Interviewer: The target is a HIT domain-containing protein from Rhodococcus.

Target sequence: MNETCLLCAEVTGKIELPGGLLAVSNSVVAFHLPEQSIDGRVLRGHSMVSPIRHTPNFGTLTDVEAAKVGQTVTAVSRTLTRLGAESVYVAAIGHSHPHLHVHVIPRWPGVDASVEWFAVRDEPGPHRVDRLGAESFAAEMKRLMLA

Starting minibinder: SLNDGFFSEEEKKDIEAVRKFARENPKLIRKLRKPDGKAVFDSLPPDEKEKVKEFIEIAKKHKKYFHGADDNLFKLV

Folding the sequences together gives this model.
């Protein structure tokens, strides 16, 4: 547990997340990203999968953690696909945050084909939602993941 | 949320000031967030450029809150 780490705060519930946690196990959680950008919005469905333990990257996961990360990423990806995502991107790229977090990023219908995969997070339009929109969408995701 | 107790009162004030500036300047922020935002920034009148620089510097100070979607803004200064 690292008191200054945002990911530690998110995975332990010190920060209130839209809709709570999407998935919880003993070692790994999934959650919808909060609207923590300058415009106060977030791409609906943009999710994070993270070990609960403060550990920096895939090379430091236990085998049990690694398997559970894979299963959890798959479950989130499947859920986003069922909700209509045309593509689901998976990336672990936040090296400035030394707590492993795996982005799971939907490309929704109607996003121009020229918008690069990572830029879909920033694309202005109806898919960038405020807190209430994120909570609503996270609740729908959670419902499908539990079914 | 900002009310979770994770962020200090000083951090909350800075974060809200950044969000206020963005709400008051939505078209400018959209232009600055694009990959060609450097050209827009460089073309601003000097007083406006300084205000934008200050806004971005405060936002960068709190990167643990403003992560992911604002990278192009942070590159401007």

Every structure and binding outcome here is predicted, and none is measured.

What does the binder change A69Y do?

Designer: It is predicted to be harmless, without benefit, so the starting design remains the reference. The loop alanine only grazes the target, and tyrosine finds no lasting contact despite its size.

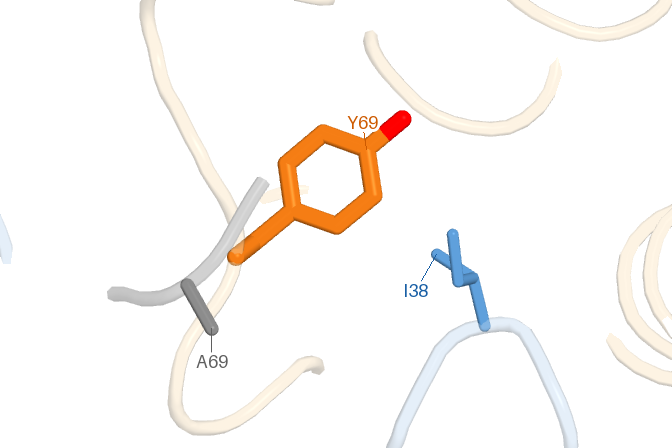
A69Y near target I38, with the old binder laid onto the new pose, the old side chain gray, the new orange and target residues blue. In every panel, a dashed line is a polar contact in that particular model; the text follows the consensus of the predictions, so the two can differ.

Interviewer: What about R19Y, in the first helix?

Designer: The predicted effect is negative, so arginine stays. It hydrogen-bonds to the backbone of target E35. The tyrosine candidate cannot be placed reliably, so losing that bond is only a possible cause.

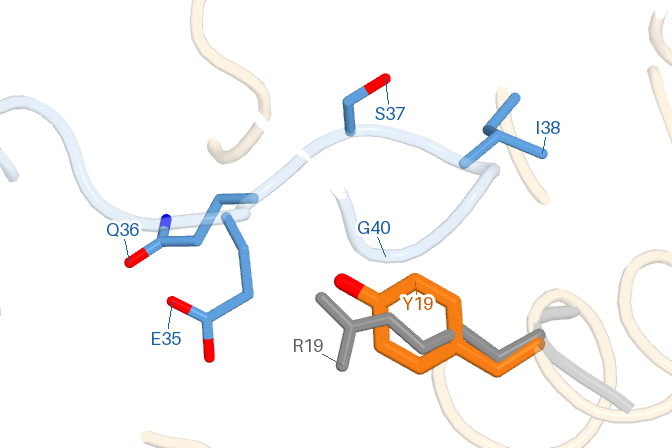
R19Y beside target E35, Q36 and I38.

Interviewer: And F66Y, in the loop after helix 4?

Designer: That is predicted to be helpful, and becomes the reference. Both rings rest against target S37 and I38, so local contacts don't explain the gain. Elsewhere, binder F7, R19 and A22 pick up target I15, G40 and D39, respectively.

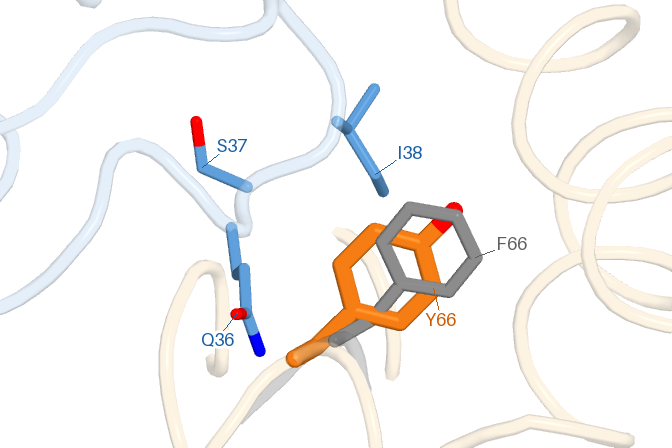
F66Y with target Q36, S37 and I38.

Interviewer: In the same loop, how does G68E fare?

Designer: Its predicted effect is positive, and it is kept. Glycine offers a backbone hydrogen bond to target R121. Glutamate instead reaches target I93 and hydrogen-bonds to H101 and H103. A carboxylate readily accepts bonds from histidines, which probably explains the gain.

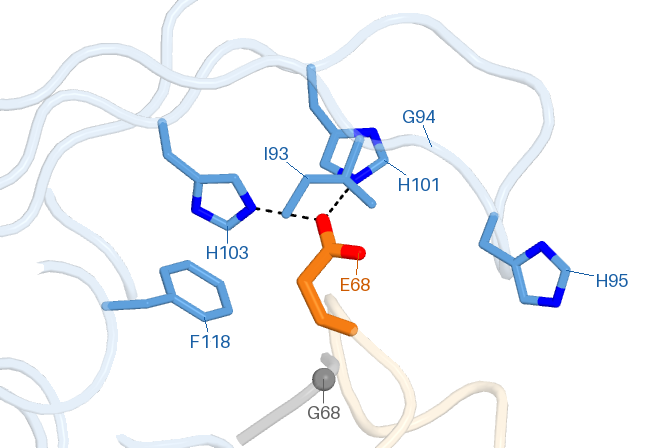
G68E among target I93, H101 and H103.

Interviewer: What happens with G5Q, A22I and E68I together?

Designer: They are predicted to be very harmful, and are dropped. Binder positions 5 and 22 keep their contacts. I68 lies against target H103, F118 and R121, but its side chain cannot hydrogen-bond to the histidines. That loss is the likeliest cause, though it isn't isolated.

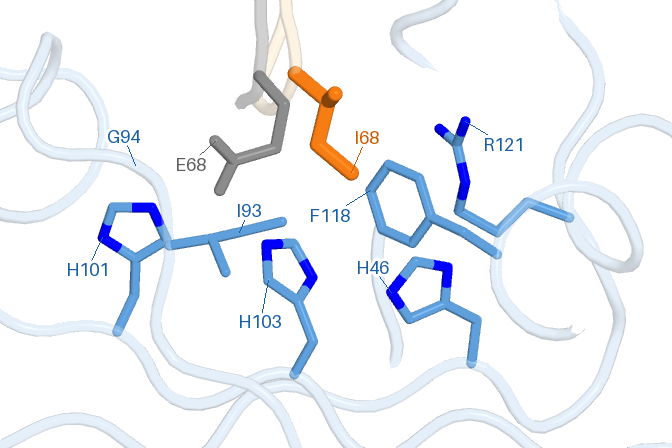
E68I near target H101, H103, F118 and R121.

Interviewer: And Y65T, in helix 4?

Designer: The predicted effect is strongly negative, so tyrosine stays. It leans on target Q36 and bonds to it through its own backbone. Threonine only brushes target L6 and Q36, suggesting that the ring helps hold that backbone in place.

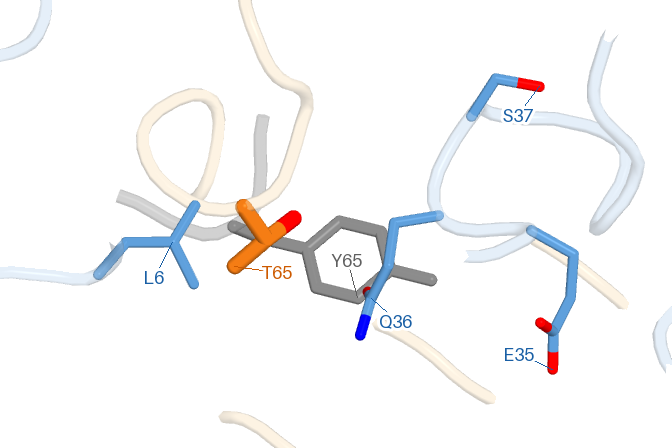
Y65T beside target L6 and Q36.

Interviewer: How about D4S, A17S and H62N?

Designer: This candidate is predicted to be helpful and becomes the reference. Binder D4, in a loop, has no stable contact by this stage, whereas serine meets target I15. Helical positions 17 and 62 stay off the interface. Removing a negative charge near target E16 might help, but no single change can take credit.

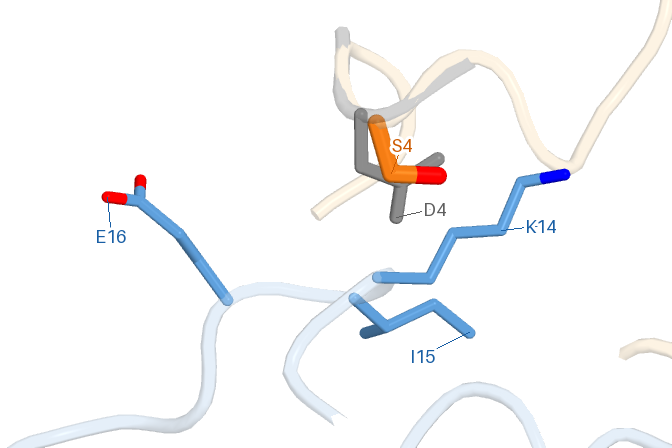
D4S with target K14, I15 and E16.

Interviewer: What do R33M, K64N and H67Q do?

Designer: Together they are predicted to be harmless, leaving the reference as it is. Methionine gives up helix 2's salt bridge to target D122, while N64 gains a bond to the backbone of target T4. Q67 loses histidine's contacts with target L7, P34 and M48, but keeps L6 and the hydrogen bond to E10, and adds a backbone bond with Q36. Gains and losses may cancel.

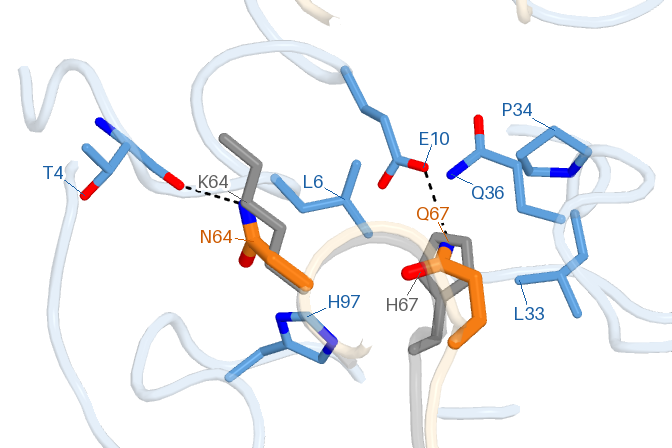
H67Q and K64N near target T4, L6, E10 and Q36.

Interviewer: What about Y65E?

Designer: It is predicted to be very harmful and is discarded. Glutamate loses both the packing and the backbone bond with target Q36, scarcely reaching L6. As with threonine, a smaller polar side chain seems unable to replace the ring.

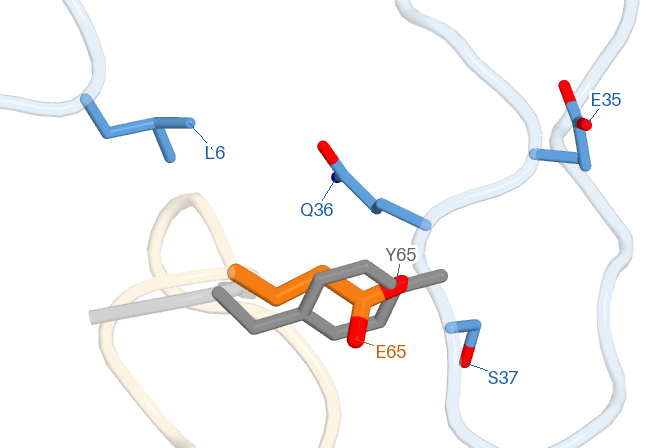
Y65E beside target L6 and Q36.

Interviewer: And H67G?

Designer: The predicted effect is negative, so histidine stays. It nestles among target L6, L7, P34, Q36 and M48 and hydrogen-bonds to E10. Glycine merely skims target S96 and H97, probably leaving that largely nonpolar pocket unfilled.

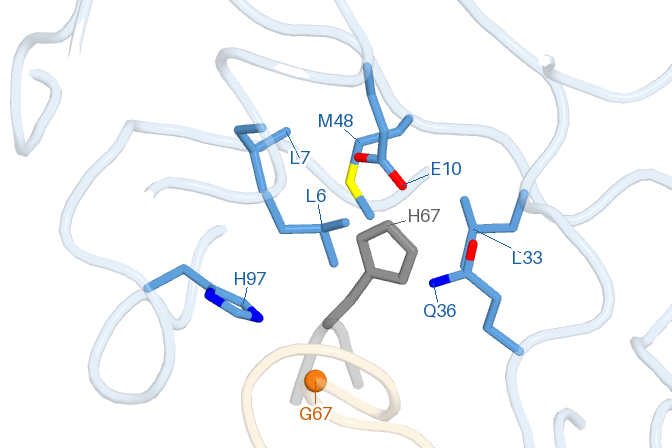
H67G among target L6, L7, E10 and M48.

Interviewer: How does a candidate with I29V, E57R and K64H compare?

Designer: Its predicted effect is positive, and all three enter the reference. The contacts don't explain why. Before and after, these helical positions do little at the interface: 29 grazes target I38, 64 grazes target L6 and H97, and 57 has no steady partner.

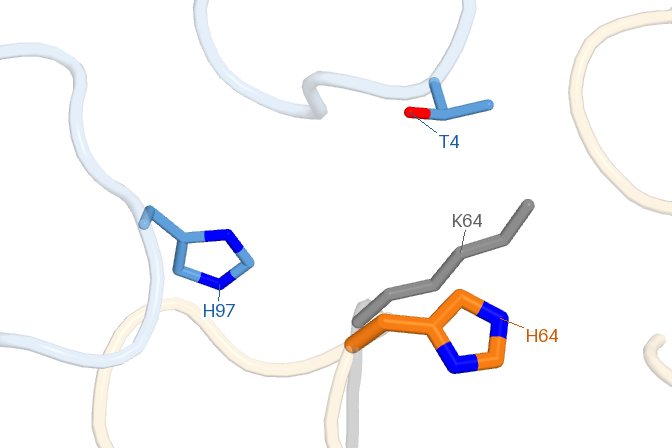
K64H near target T4 and H97.

Interviewer: What does Y66L do?

Designer: That change is predicted to be harmful and isn't kept. Leucine retains contact with target S37 and the backbone bond to H97, but loses Q36 and I38. A broad aromatic ring seems to cover this target loop better.

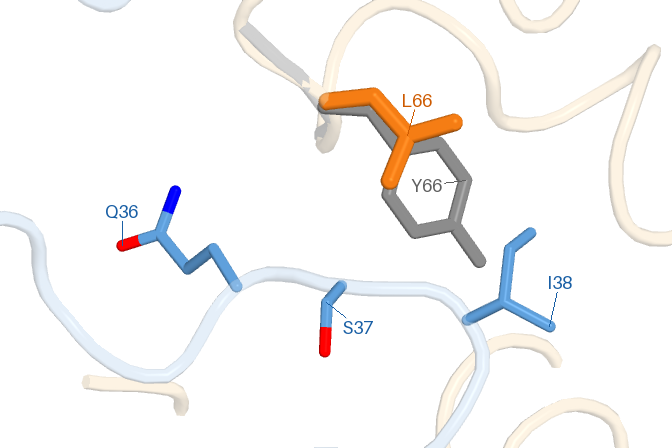
Y66L with target Q36, S37 and I38.

Interviewer: And E68S?

Designer: The predicted effect is negative, so glutamate remains. Serine hydrogen-bonds to target R121, giving up the bonds to H101, H103 and the G94 backbone. It is presumably too short to reach them.

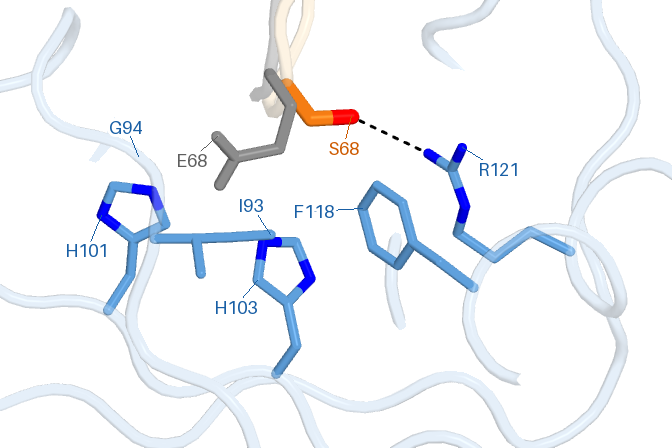
E68S near target G94, H101, H103 and R121.

Interviewer: What about F6Y, H64D and H67G?

Designer: The set is predicted to be very harmful and is dropped. In the reference, the binder's loop residue F6 covers target T4, C5, L6, A9 and I15, a mostly nonpolar patch. This candidate has no reliable placement, so its contacts are unknown. H67G is unfavorable alone, and the other changes may add to that.

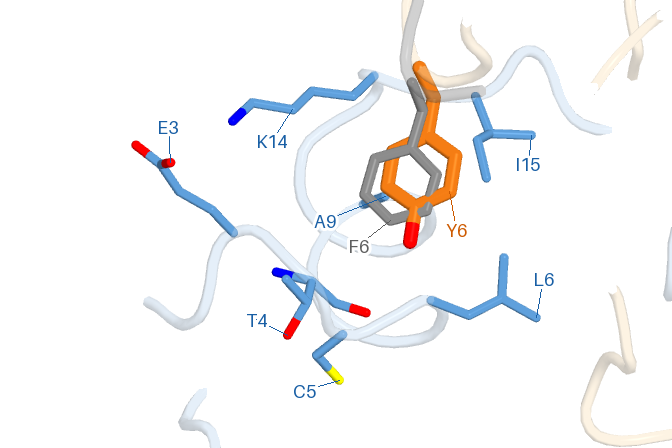
F6Y among target T4, C5, L6, A9 and I15.

Interviewer: How do R19K, R33K and E68Q fare?

Designer: Their joint predicted effect is negative, and none is kept. K19 still touches target D39 and G40 but loses the E35 backbone bond. K33 preserves the salt bridge to target D122. Q68 leaves the histidines for target F118 and R121. Charge may matter at binder position 68, though the loss at 19 could also be responsible.

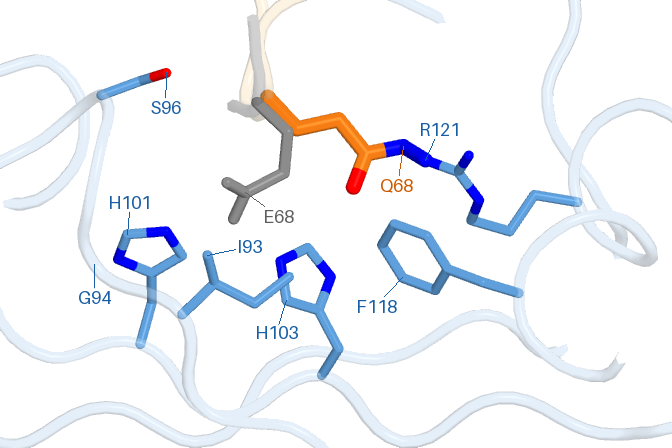
E68Q near target H101, H103, F118 and R121.

Interviewer: And F21Y, Y66F and E68G?

Designer: The predicted effect is strongly negative, so the reference stands. Binder position 21 stays off the interface. F66 loses target Q36 and the backbone bond to H97, G68 loses the histidine bonds, and binder H67 loses packing against target E10 and M48. Undoing two earlier gains probably accounts for it.

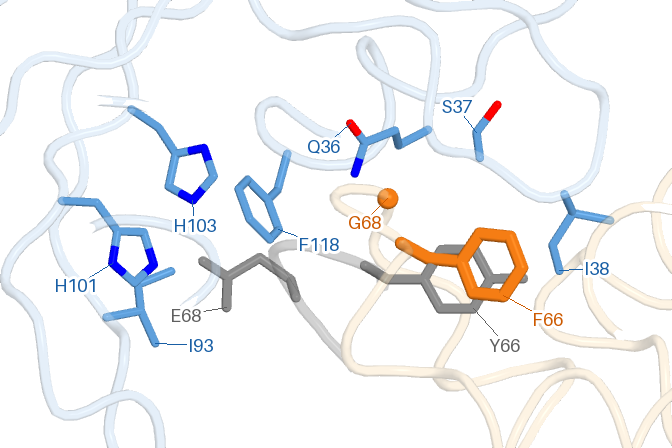
Y66F and E68G with target Q36, I38, H101 and H103.

Interviewer: Which design is best overall?

Designer: The one carrying D4S, A17S, I29V, E57R, H62N, K64H, F66Y and G68E. Their combined predicted effect is strongly positive relative to the start, and the interface is modelled with confidence.

Final sequence: SLNSGFFSEEEKKDIESVRKFARENPKLVRKLRKPDGKAVFDSLPPDEKEKVKEFIRIAKKNKHYYHEADDNLFKLV

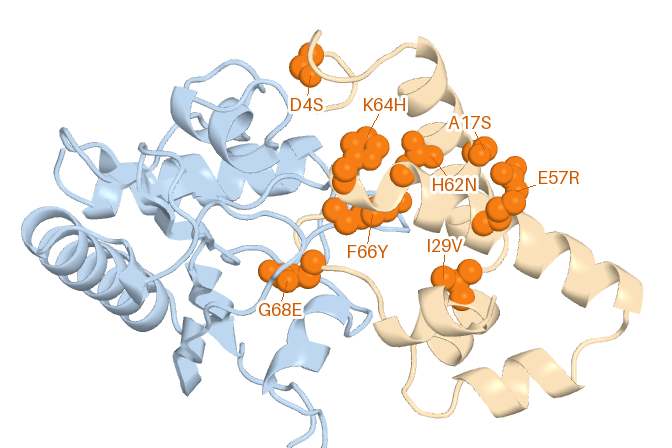
The final complex, with the target pale blue, the binder pale orange and side chains that differ from the start as orange spheres.

Interviewer: What does this target want from a binder?

Designer: The predictions favor an interface built around binder positions 65 to 68. They prefer tyrosine at 65 against target Q36, and tyrosine at 66 across target Q36, S37 and I38. Position 67 suits a side chain that both contacts target L6 and hydrogen-bonds to E10: histidine, or possibly glutamine. At 68 they favor glutamate, which reaches target H101 and H103.

Around that core, arginine is favored at binder position 19, bonding to the backbone of target E35. The modelled interface also has binder F6 on the nonpolar patch near target L6 and I15, and binder V18, A22, F55 and L73 around target I38, though no candidate isolates their contributions.

The predictions argue against replacing the rings at 65 and 66 with smaller, nonaromatic side chains, stripping 67 to glycine, giving up the carboxylate at 68, or putting tyrosine at 19.